Fitting an antibody to a phosphoribosylaminoimidazole synthetase

The target was a phosphoribosylaminoimidazole synthetase from Pseudonocardiaceae, or possibly one domain of it. Its site combined loops, a short strand and a helix, mixing aromatic and charged side chains. Every structure and binding outcome here was computed, not measured.

Target sequence: MIVRCIFNTGEQIGLLEHGLHFGDQTRFEVKVGTKYPVYGMSMFNRGLTALIRGETERPNWYPIELFEVVDGGLPAKWRFATRDEGESWTQAIWGYPELVDDPGHADALIEREVEALTVFAAQVGARHEEFRGE

Starting antibody Fv: VH: EVQLLESGGGLEQPGGSLRLSCVVSGFTFSSYDMNWVRQAPGKGLEWVAIIRPGGSRTYHADSVKGRFTISRDDSKNTLFLQMNNLRAEDTAVYYCTTPTPSYYNRALLFWGQGTLVTVSS VL: DIVMTQSPLSLPVSPGEPASISCRSTQSVVMFGVNSLDWYLQKPGQSPQLLIYLASSRASGVPDRFSGSGSGTYFTLKISRVEAEDFGVYYCVQSGVYPSTFGQGTKLEIK

The predicted pose of the binder on its target:
């Protein structure tokens, strides 16, 4: 899945009551007009988010409302899982196998743990090899 | 209404132990990060520890690592801090505090009133 | 650890005057695709209260005379017109990397 950034502030998407806890003046480090590959998705606190390597070149979760979908195709090896809402704020998650099947991988990405970042970097590289092999 | 109520503070000797508790109401406790933050008398704020939902991940400040253990009992909506091998520099008001759940925002929105721990010989 | 340095440490002002407090970090606090920098006010005898989160967003119920700005390693809290209820100690905090780290505090006091 490939998306194009159309907004980069909370005010532009106006979704403060959707449980994605940011304010109108929050600025997201993504560039309007730029296309980004999506490496995973989550339903977090009833808000849909996408895992993207934005302008910081690190994996971050962004509200889907910042983007328009320009290629809706999902990578063939993606997996999907639901989560018990009572045990986490993530209700569903899907993306590359380690993101879904490895407990704690998503949290380890947020905490910038070296092993998790290495797994993510391999997914970025695999996406580039896939495009070259077309 | 959100309430965080700390207890278990008091006077203790160096090398002693205390267990702090924080009883929480007004939100689904099991889904929230929970923190301890302390403030020595006349001093600034110092983060002590965090425990993630489900208790699978904990982080402690270096100043307390190996001596303090954060834990939670989600069935009782209660956060704990086990404080062992107490030192005079652990004297502080200890706050129970939590953010709202967010990928982005870890700002500490809800604060208890604090419980005083005094460590002196 | 990321060190947070506030300036000034003491700021005497009269009610009705503006105030400005700076906060500098030893490393970028851009985490999660946003600036993980928060501001707290602790009034005498009270628990800290959140004023600004994510560098520039006001917490619920915080008056619009408070504004936050900055990105990366340098941040500013401004009060356009100080009121009597604004006196106390202000803290900046990075909350993106463990351990979360507080600035030393800035005491806003009556001139």
């Amino acid at each position: 899945m490939i998306v194009r950034c159309i907004f980069n502030t909370g005010e532009q998407i106006g979704l403060l009551e959707h449980g994605l806890h940011f304010g109108d003046q929050t600025r997201f480090e993504v560039k309007v007009g730029t296309k980004y590959p999506v490496y995973g998705m989550s339903m977090f606190n009833r808000g849909l988010t996408a895992l993207i390597r934005g302008e910081t070149e690190r994996p971050n979760w962004y509200p889907i409302e910042l983007f328009e979908v320009v290629d809706g195709g999902l990578p063939a090896k993606w997996r999907f899982a639901t989560r018990d809402e009572g045990e986490s704020w993530t209700q569903a998650i899907w993306g590359y196998p380690e993101l879904v099947d490895d407990p704690g991988h998503a949290d380890a990405l947020i905490e910038r743990e070296v092993e998790a970042l290495t797994v993510f970097a391999a997914q970025v590289g695999a996406r580039h090899e896939e495009f070259r092999g077309e | 209404e959100v309430q965080l109520l700390e207890s278990g503070g008091g006077l203790e000797q160096p090398g002693g132990s205390l267990r702090l508790s924080c009883v929480v109401s007004g939100f689904t406790f099991s889904s929230y990060d929970m923190n301890w933050v302390r403030q020595a008398p006349g001093k600034g704020l110092e983060w002590v520890a965090i425990i993630r939902p489900g208790g699978s991940r904990t982080y402690h400040a270096d100043s307390v690592k190996g001596r303090f253990t954060i834990s939670r009992d989600d069935s009782k909506n209660t956060l704990f801090l086990q404080m062992n091998n107490l030192r005079a520099e652990d004297t502080a008001v200890y706050y129970c505090t939590t953010p709202t759940p967010s990928y982005y925002n870890r700002a500490l929105l809800f604060w208890g009133q604090g419980t005083l721990v005094t460590v002196s010989s | 650890d990321i060190v947070m340095t506030q300036s000034p440490l003491s700021l005497p002002v009269s009610p009705g005057e503006p105030a400005s407090i700076s906060c500098r970090s030893t490393q970028s606090v851009v985490m999660f695709g946003v600036n993980s920098l928060d501001w707290y006010l602790q009034k005498p005898g009270q628990s800290p209260q959140l004023l600004i989160y994510l560098a520039s967003s006001r917490a619920s119920g915080v008056p619009d005379r408070f504004s936050g700005s900055g990105s990366g390693t340098y941040f500013t809290l401004k009060i356009s017109r100080v009121e009597a209820e604004d006196f106390g100690v202000y803290y900046c905090v990075q909350s993106g990397v463990y351990p979360s780290t507080f600035g030393q505090g800035t005491k806003l006091e009556i001139k």

Numbering runs sequentially along each chain. Antibody residues are marked heavy or light, and unmarked residues are the target's. Each mutant was compared with the reference, the best design up to that point.

With heavy S30N, in CDR-H1, the antibody was predicted to outbind the starting design, and the edit was kept. Serine and asparagine both merely grazed Gly86, so the contacts did not explain the gain.

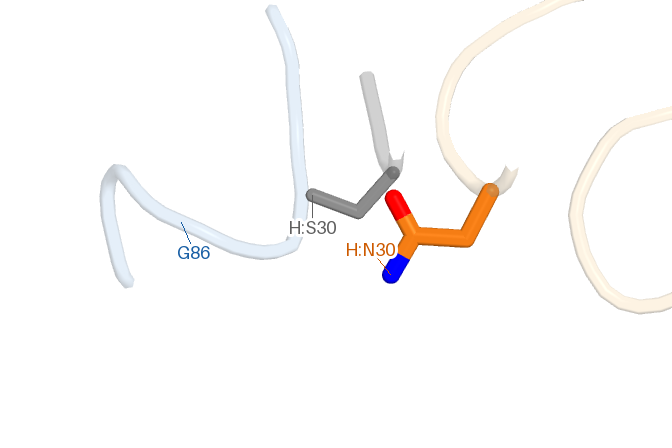
Heavy S30N near Gly86, with the old side chain gray, the new one orange and target residues blue. Dashes in these pictures mark polar contacts in a single prediction; the text goes by what most predictions agree on, which may be fewer bonds.

Light F32Y in CDR-L1 with light V97I in CDR-L3 probably impaired binding severely, by prediction, and both were dropped. Light Phe32 had rested against Ile110, while light Val97 had no consistent partner. The mutant could not be placed reliably, leaving the cause unclear.

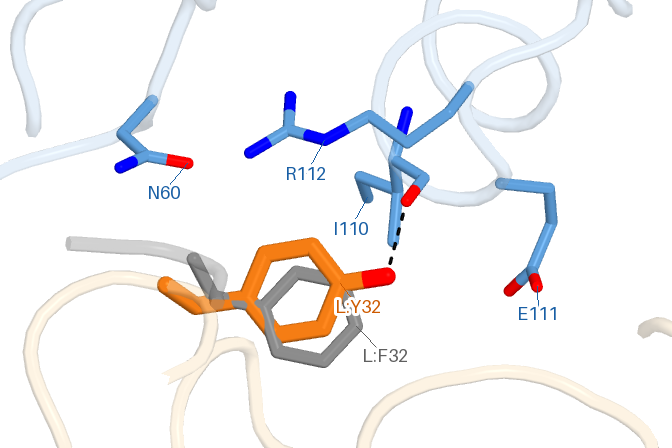
Light F32Y with Asn60, Ile110, Glu111 and Arg112.

The mutant with light V34A in CDR-L1 and light P99S in CDR-L3 seemingly had higher modelled affinity and became the reference. Alanine kept valine's contact with Phe28 but gave up Thr26. Proline had made no lasting contact, whereas serine hydrogen-bonded to Glu111 through both backbone and side chain, plausibly because it has the amide hydrogen and hydroxyl that proline lacks. The antibody shifted, bringing light Val30 to Arg112. Neither edit could be credited alone.

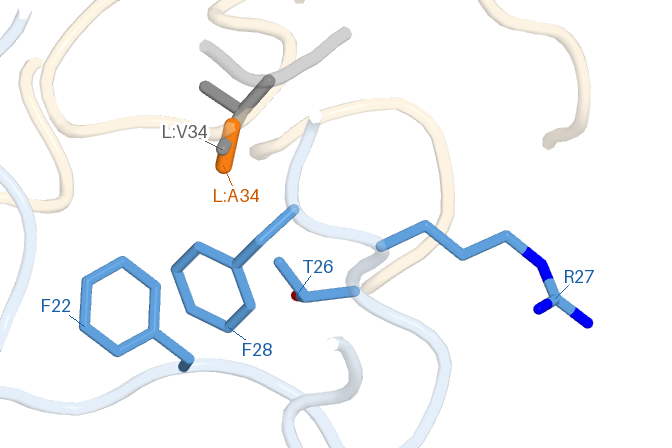
Light V34A with Phe22, Thr26, Arg27 and Phe28.

On this new reference, light F32Y with light V97I was strongly detrimental to predicted binding. Tyrosine added Phe44 and Ile110 to phenylalanine's contact with Trp61. Isoleucine traded valine's packing on Glu111 and Arg112 for Asp107, Ile110 and a backbone hydrogen bond to Glu111. However, heavy Ser31 lost Trp89, and heavy Arg57 lost Asp107 and its salt bridge to Glu113, suggesting that local gains came at the heavy chain's expense.

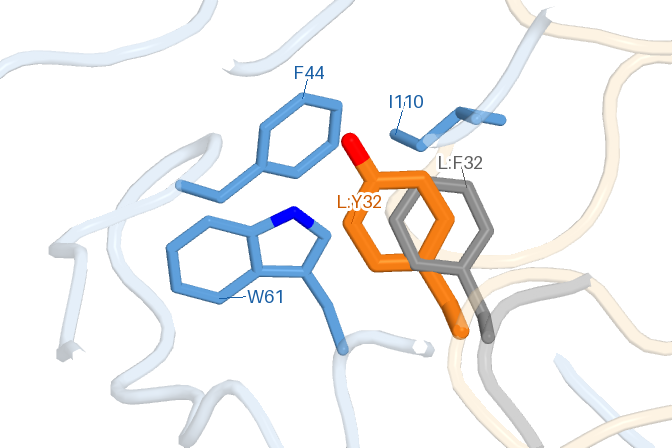
Light F32Y with Phe44, Trp61 and Ile110.

With heavy T28S in CDR-H1 added to light F32Y and light V97I, the antibody was expected to fall far short of the reference. Threonine's faint contact with Glu87 vanished. Light Tyr32 lay against Trp61 and Ile110 and formed a backbone hydrogen bond to Asn60, while light Ile97 sat as in the previous mutant. Heavy CDR-H2 gained hydrogen bonds to Glu87, but heavy Arg57 again left Asp107 and Glu113.

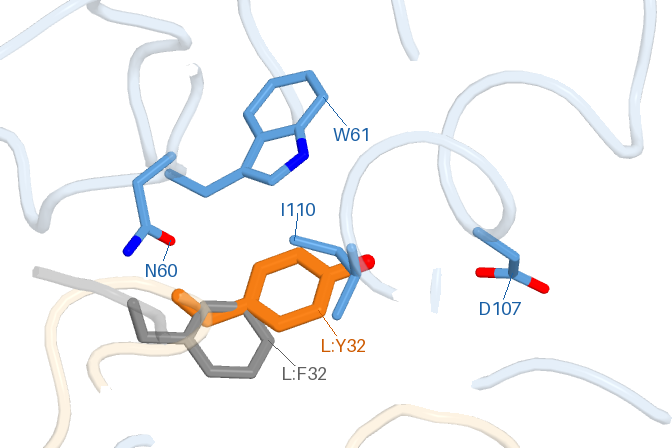
Light F32Y with Asn60, Trp61, Asp107 and Ile110.

Heavy S31F, heavy R57Y and light S99D together probably weakened predicted binding greatly. No dependable pose emerged. Heavy Ser31 had hydrogen-bonded to Glu87 and Trp89. Tyrosine could not replace the charge that CDR-H2 offered Glu113, and aspartate put an acid where serine had bonded to acidic Glu111. Any of these changes might have been responsible.

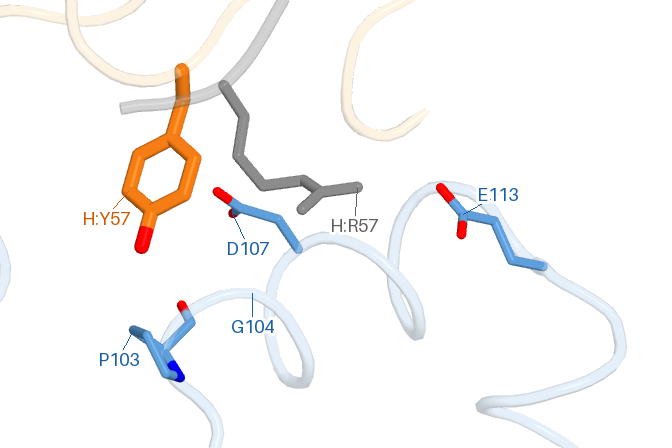
Heavy R57Y laid onto the earlier pose, with Pro103, Gly104, Asp107 and Glu113.

Computed affinity appeared lower for the mutant with heavy S31K, heavy Y103F and light M31I. Lysine kept the backbone bond to Trp89 but lost serine's bond to Glu87. In CDR-H3, phenylalanine retained Phe44 but not Trp89. In CDR-L1, branched isoleucine only brushed Asn60 and Arg112, where flexible methionine had reached Ile110. These small losses may have added up.

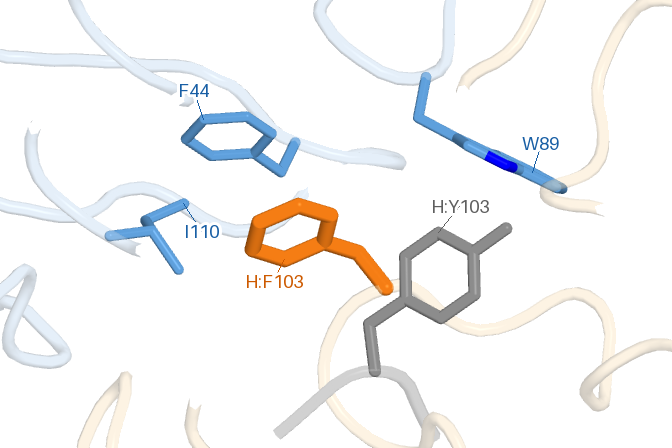
Heavy Y103F with Phe44, Trp89 and Ile110.

For predicted binding, heavy N30Y, heavy S102G and light M31Y were highly detrimental together. Heavy Tyr30 lost asparagine's light touch on Glu87, and heavy Gly102 grazed Trp89 instead of Gly19 to His21. Light Tyr31 still met Ile110. Added bulk or a looser CDR-H3 may have caused the accompanying shift, which broke the heavy Ser31 bond to Trp89 and the heavy Arg57 salt bridge.

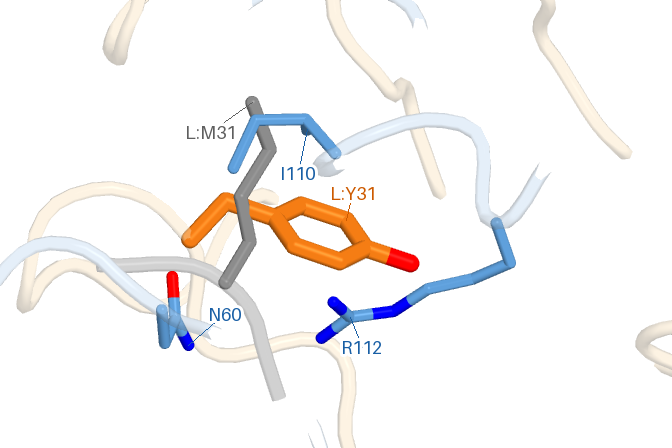
Light M31Y with Asn60, Ile110 and Arg112.

With the reversion heavy N30S and light V97I, the antibody was predicted to underperform the reference badly. Its placement was uncertain. Heavy Asn30 had only skimmed Glu87, but light Val97 had fitted against Glu111 and Arg112, perhaps with no room for another carbon. The reversion also undid an earlier gain, so isoleucine could not take all the blame.

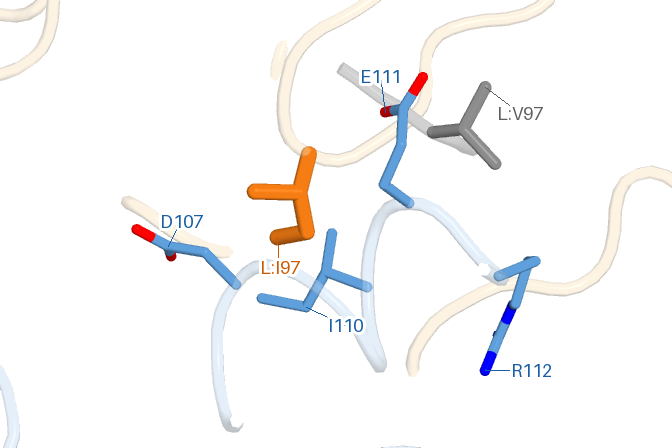
Light V97I laid onto the earlier pose, with Asp107, Ile110, Glu111 and Arg112.

Heavy S56G, light V97I and light Y98R probably caused a large loss of computed binding, and no trustworthy pose was found. Heavy Ser56, in CDR-H2, had no regular partner. Light Tyr98 had hydrogen-bonded to Asp107 and lain across Asp107, Ile110 and Glu111. Arginine might seem suited to those acids, but it removed the ring, and the recurring isoleucine clouded any conclusion.

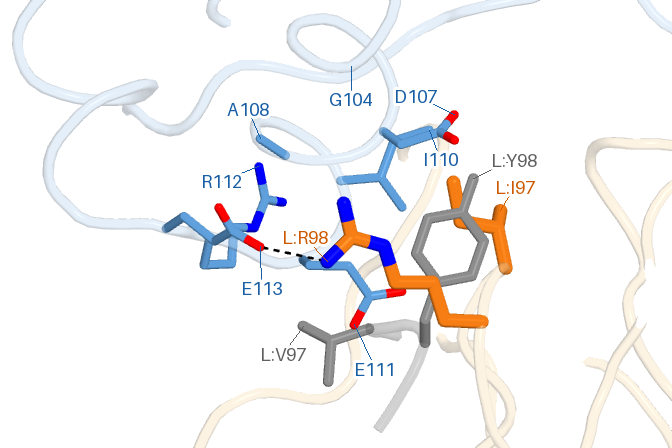
Light Y98R and light V97I with Asp107, Ile110, Glu111 and Arg112.

The CDR-L1 mutant with light G33H and light N35R seemingly had lower predicted affinity. Glycine had paired backbone to backbone with Glu29, and asparagine had hydrogen-bonded to the same residue. In a shifted pose, histidine lay on Phe44 and Trp61, while arginine bonded to the Ile110 backbone, close to the like charge of Arg112. Losing Glu29 and the heavy Arg57 salt bridge plausibly outweighed the new packing.

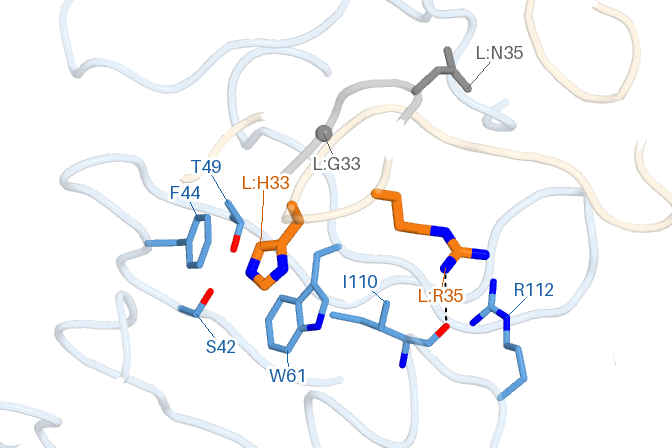
Light G33H and light N35R, the old binder laid onto the new pose, with Phe44, Trp61, Ile110 and Arg112.

Heavy Y103E, light M31S and light F32Y were jointly beneficial to predicted binding and were carried forward. Glutamate gave up Phe44 and Trp89 and just reached His21, while serine gave up Ile110 and grazed Asn60. Light Tyr32 kept Trp61, added Leu20 and formed a backbone bond to Asn60. Light Gly33 gained backbone pairing with Trp61, and heavy Tyr59 bonded to Glu113. Trimming the neighbors may have let CDR-L1 settle against the strand. Tyrosine's earlier failures had all included light V97I.

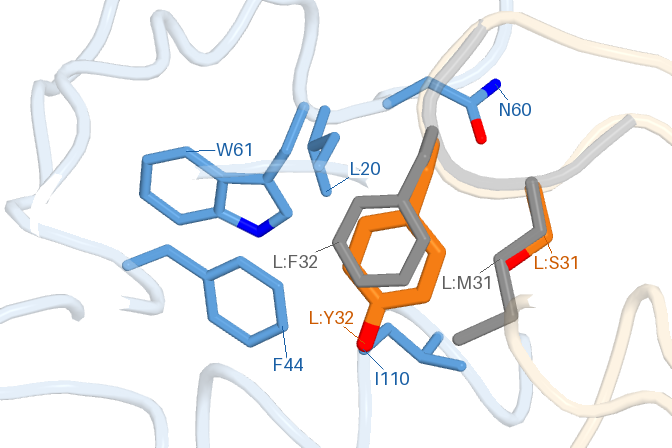
Light F32Y and light M31S with Leu20, Phe44, Asn60 and Trp61.

With light V30W, in CDR-L1, the antibody was expected to bind far more weakly than the reference. Valine had packed against Glu29 and Thr56, its backbone bonded to Arg112. Tryptophan instead met Phe28 and Asn60 to Tyr62. The large ring apparently displaced the antibody, and heavy Ser31 and heavy Tyr32 lost Trp89.

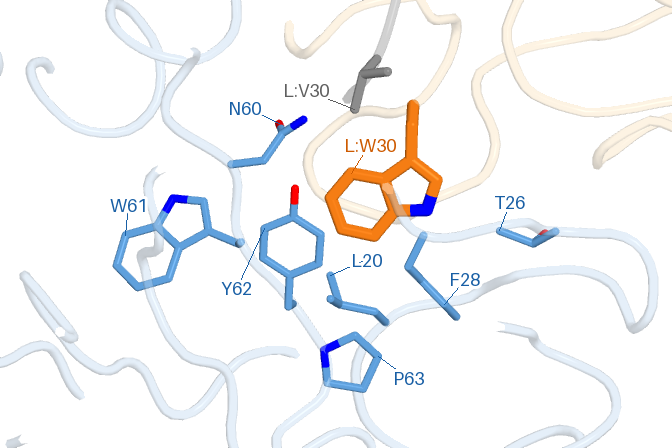
Light V30W with Phe28, Asn60, Trp61 and Tyr62.

Light A34F with light Y98L probably impaired modelled binding greatly. Phenylalanine left alanine's place at Phe28 for Leu20 and Phe44. Leucine retained Glu111 and packing on Asp107, but lost Ile110 and, having no hydroxyl, the hydrogen bond to Asp107. The pose moved and heavy CDR-H1 released Trp89. Either edit could have contributed.

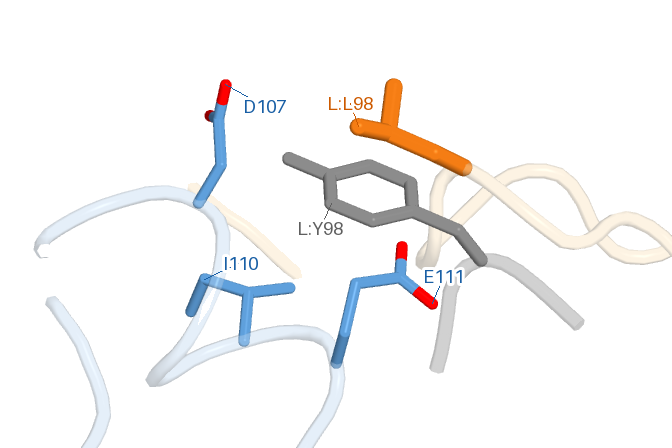
Light Y98L with Asp107, Ile110 and Glu111.

Predicted affinity appeared lower for the heavy E103H mutant. Histidine packed on Phe44 and Thr49, where glutamate had only brushed His21, and heavy Tyr104 gained packing too. Yet light Ser28 lost Arg112, light Tyr32 lost Leu20, and light Gly33 lost Trp61. A ring here seemed to compete with the seating of CDR-L1.

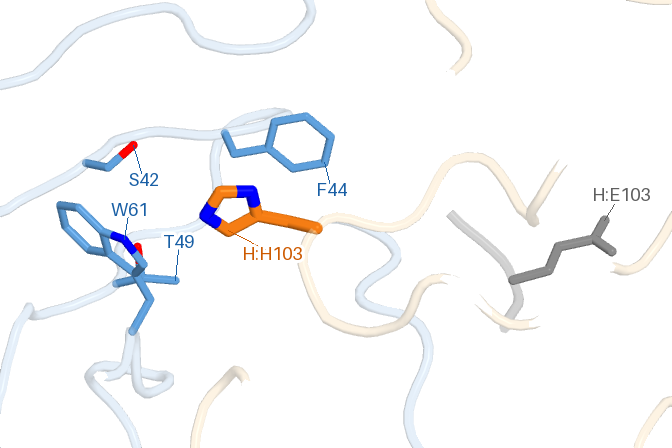
Heavy E103H, the old binder laid onto the new pose, with Ser42, Phe44, Thr49 and Trp61.

The best design therefore carried heavy S30N and Y103E with light M31S, F32Y, V34A and P99S. It was predicted to bind far better than the starting antibody, through a confidently modelled interface.

Final sequence: VH: EVQLLESGGGLEQPGGSLRLSCVVSGFTFNSYDMNWVRQAPGKGLEWVAIIRPGGSRTYHADSVKGRFTISRDDSKNTLFLQMNNLRAEDTAVYYCTTPTPSEYNRALLFWGQGTLVTVSS VL: DIVMTQSPLSLPVSPGEPASISCRSTQSVVSYGANSLDWYLQKPGQSPQLLIYLASSRASGVPDRFSGSGSGTYFTLKISRVEAEDFGVYYCVQSGVYSSTFGQGTKLEIK

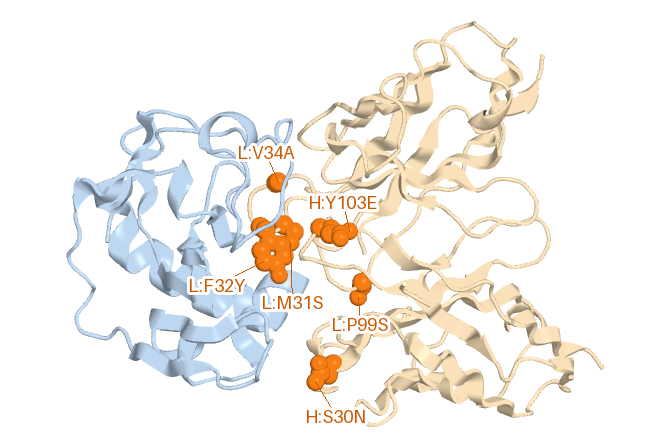
The final complex, target pale blue and antibody pale orange, with changed side chains as orange spheres.

The predictions favored a compact CDR-L1 bonded to Glu29, Asn60, Trp61 and Arg112, with valine at light 30, small residues at light 31, 33 and 34, an aromatic ring at light 32 and asparagine at light 35. Around Asp107 to Glu113, they favored valine, tyrosine and serine at light 97 to 99, supplying close packing and hydrogen-bond donors, and arginines at heavy 52 and 57 opposite the acids. Heavy Ser31 and heavy Tyr32 held Trp89. Asparagine was preferred to serine at heavy 30, and glutamate to histidine at heavy 103.

They disfavored tryptophan at light 30, other large additions to CDR-L1, and every combination containing light V97I, although that edit was never tried alone. New packing repeatedly failed to pay when it cost the contacts with Trp89, Glu113 or the CDR-L1 backbone.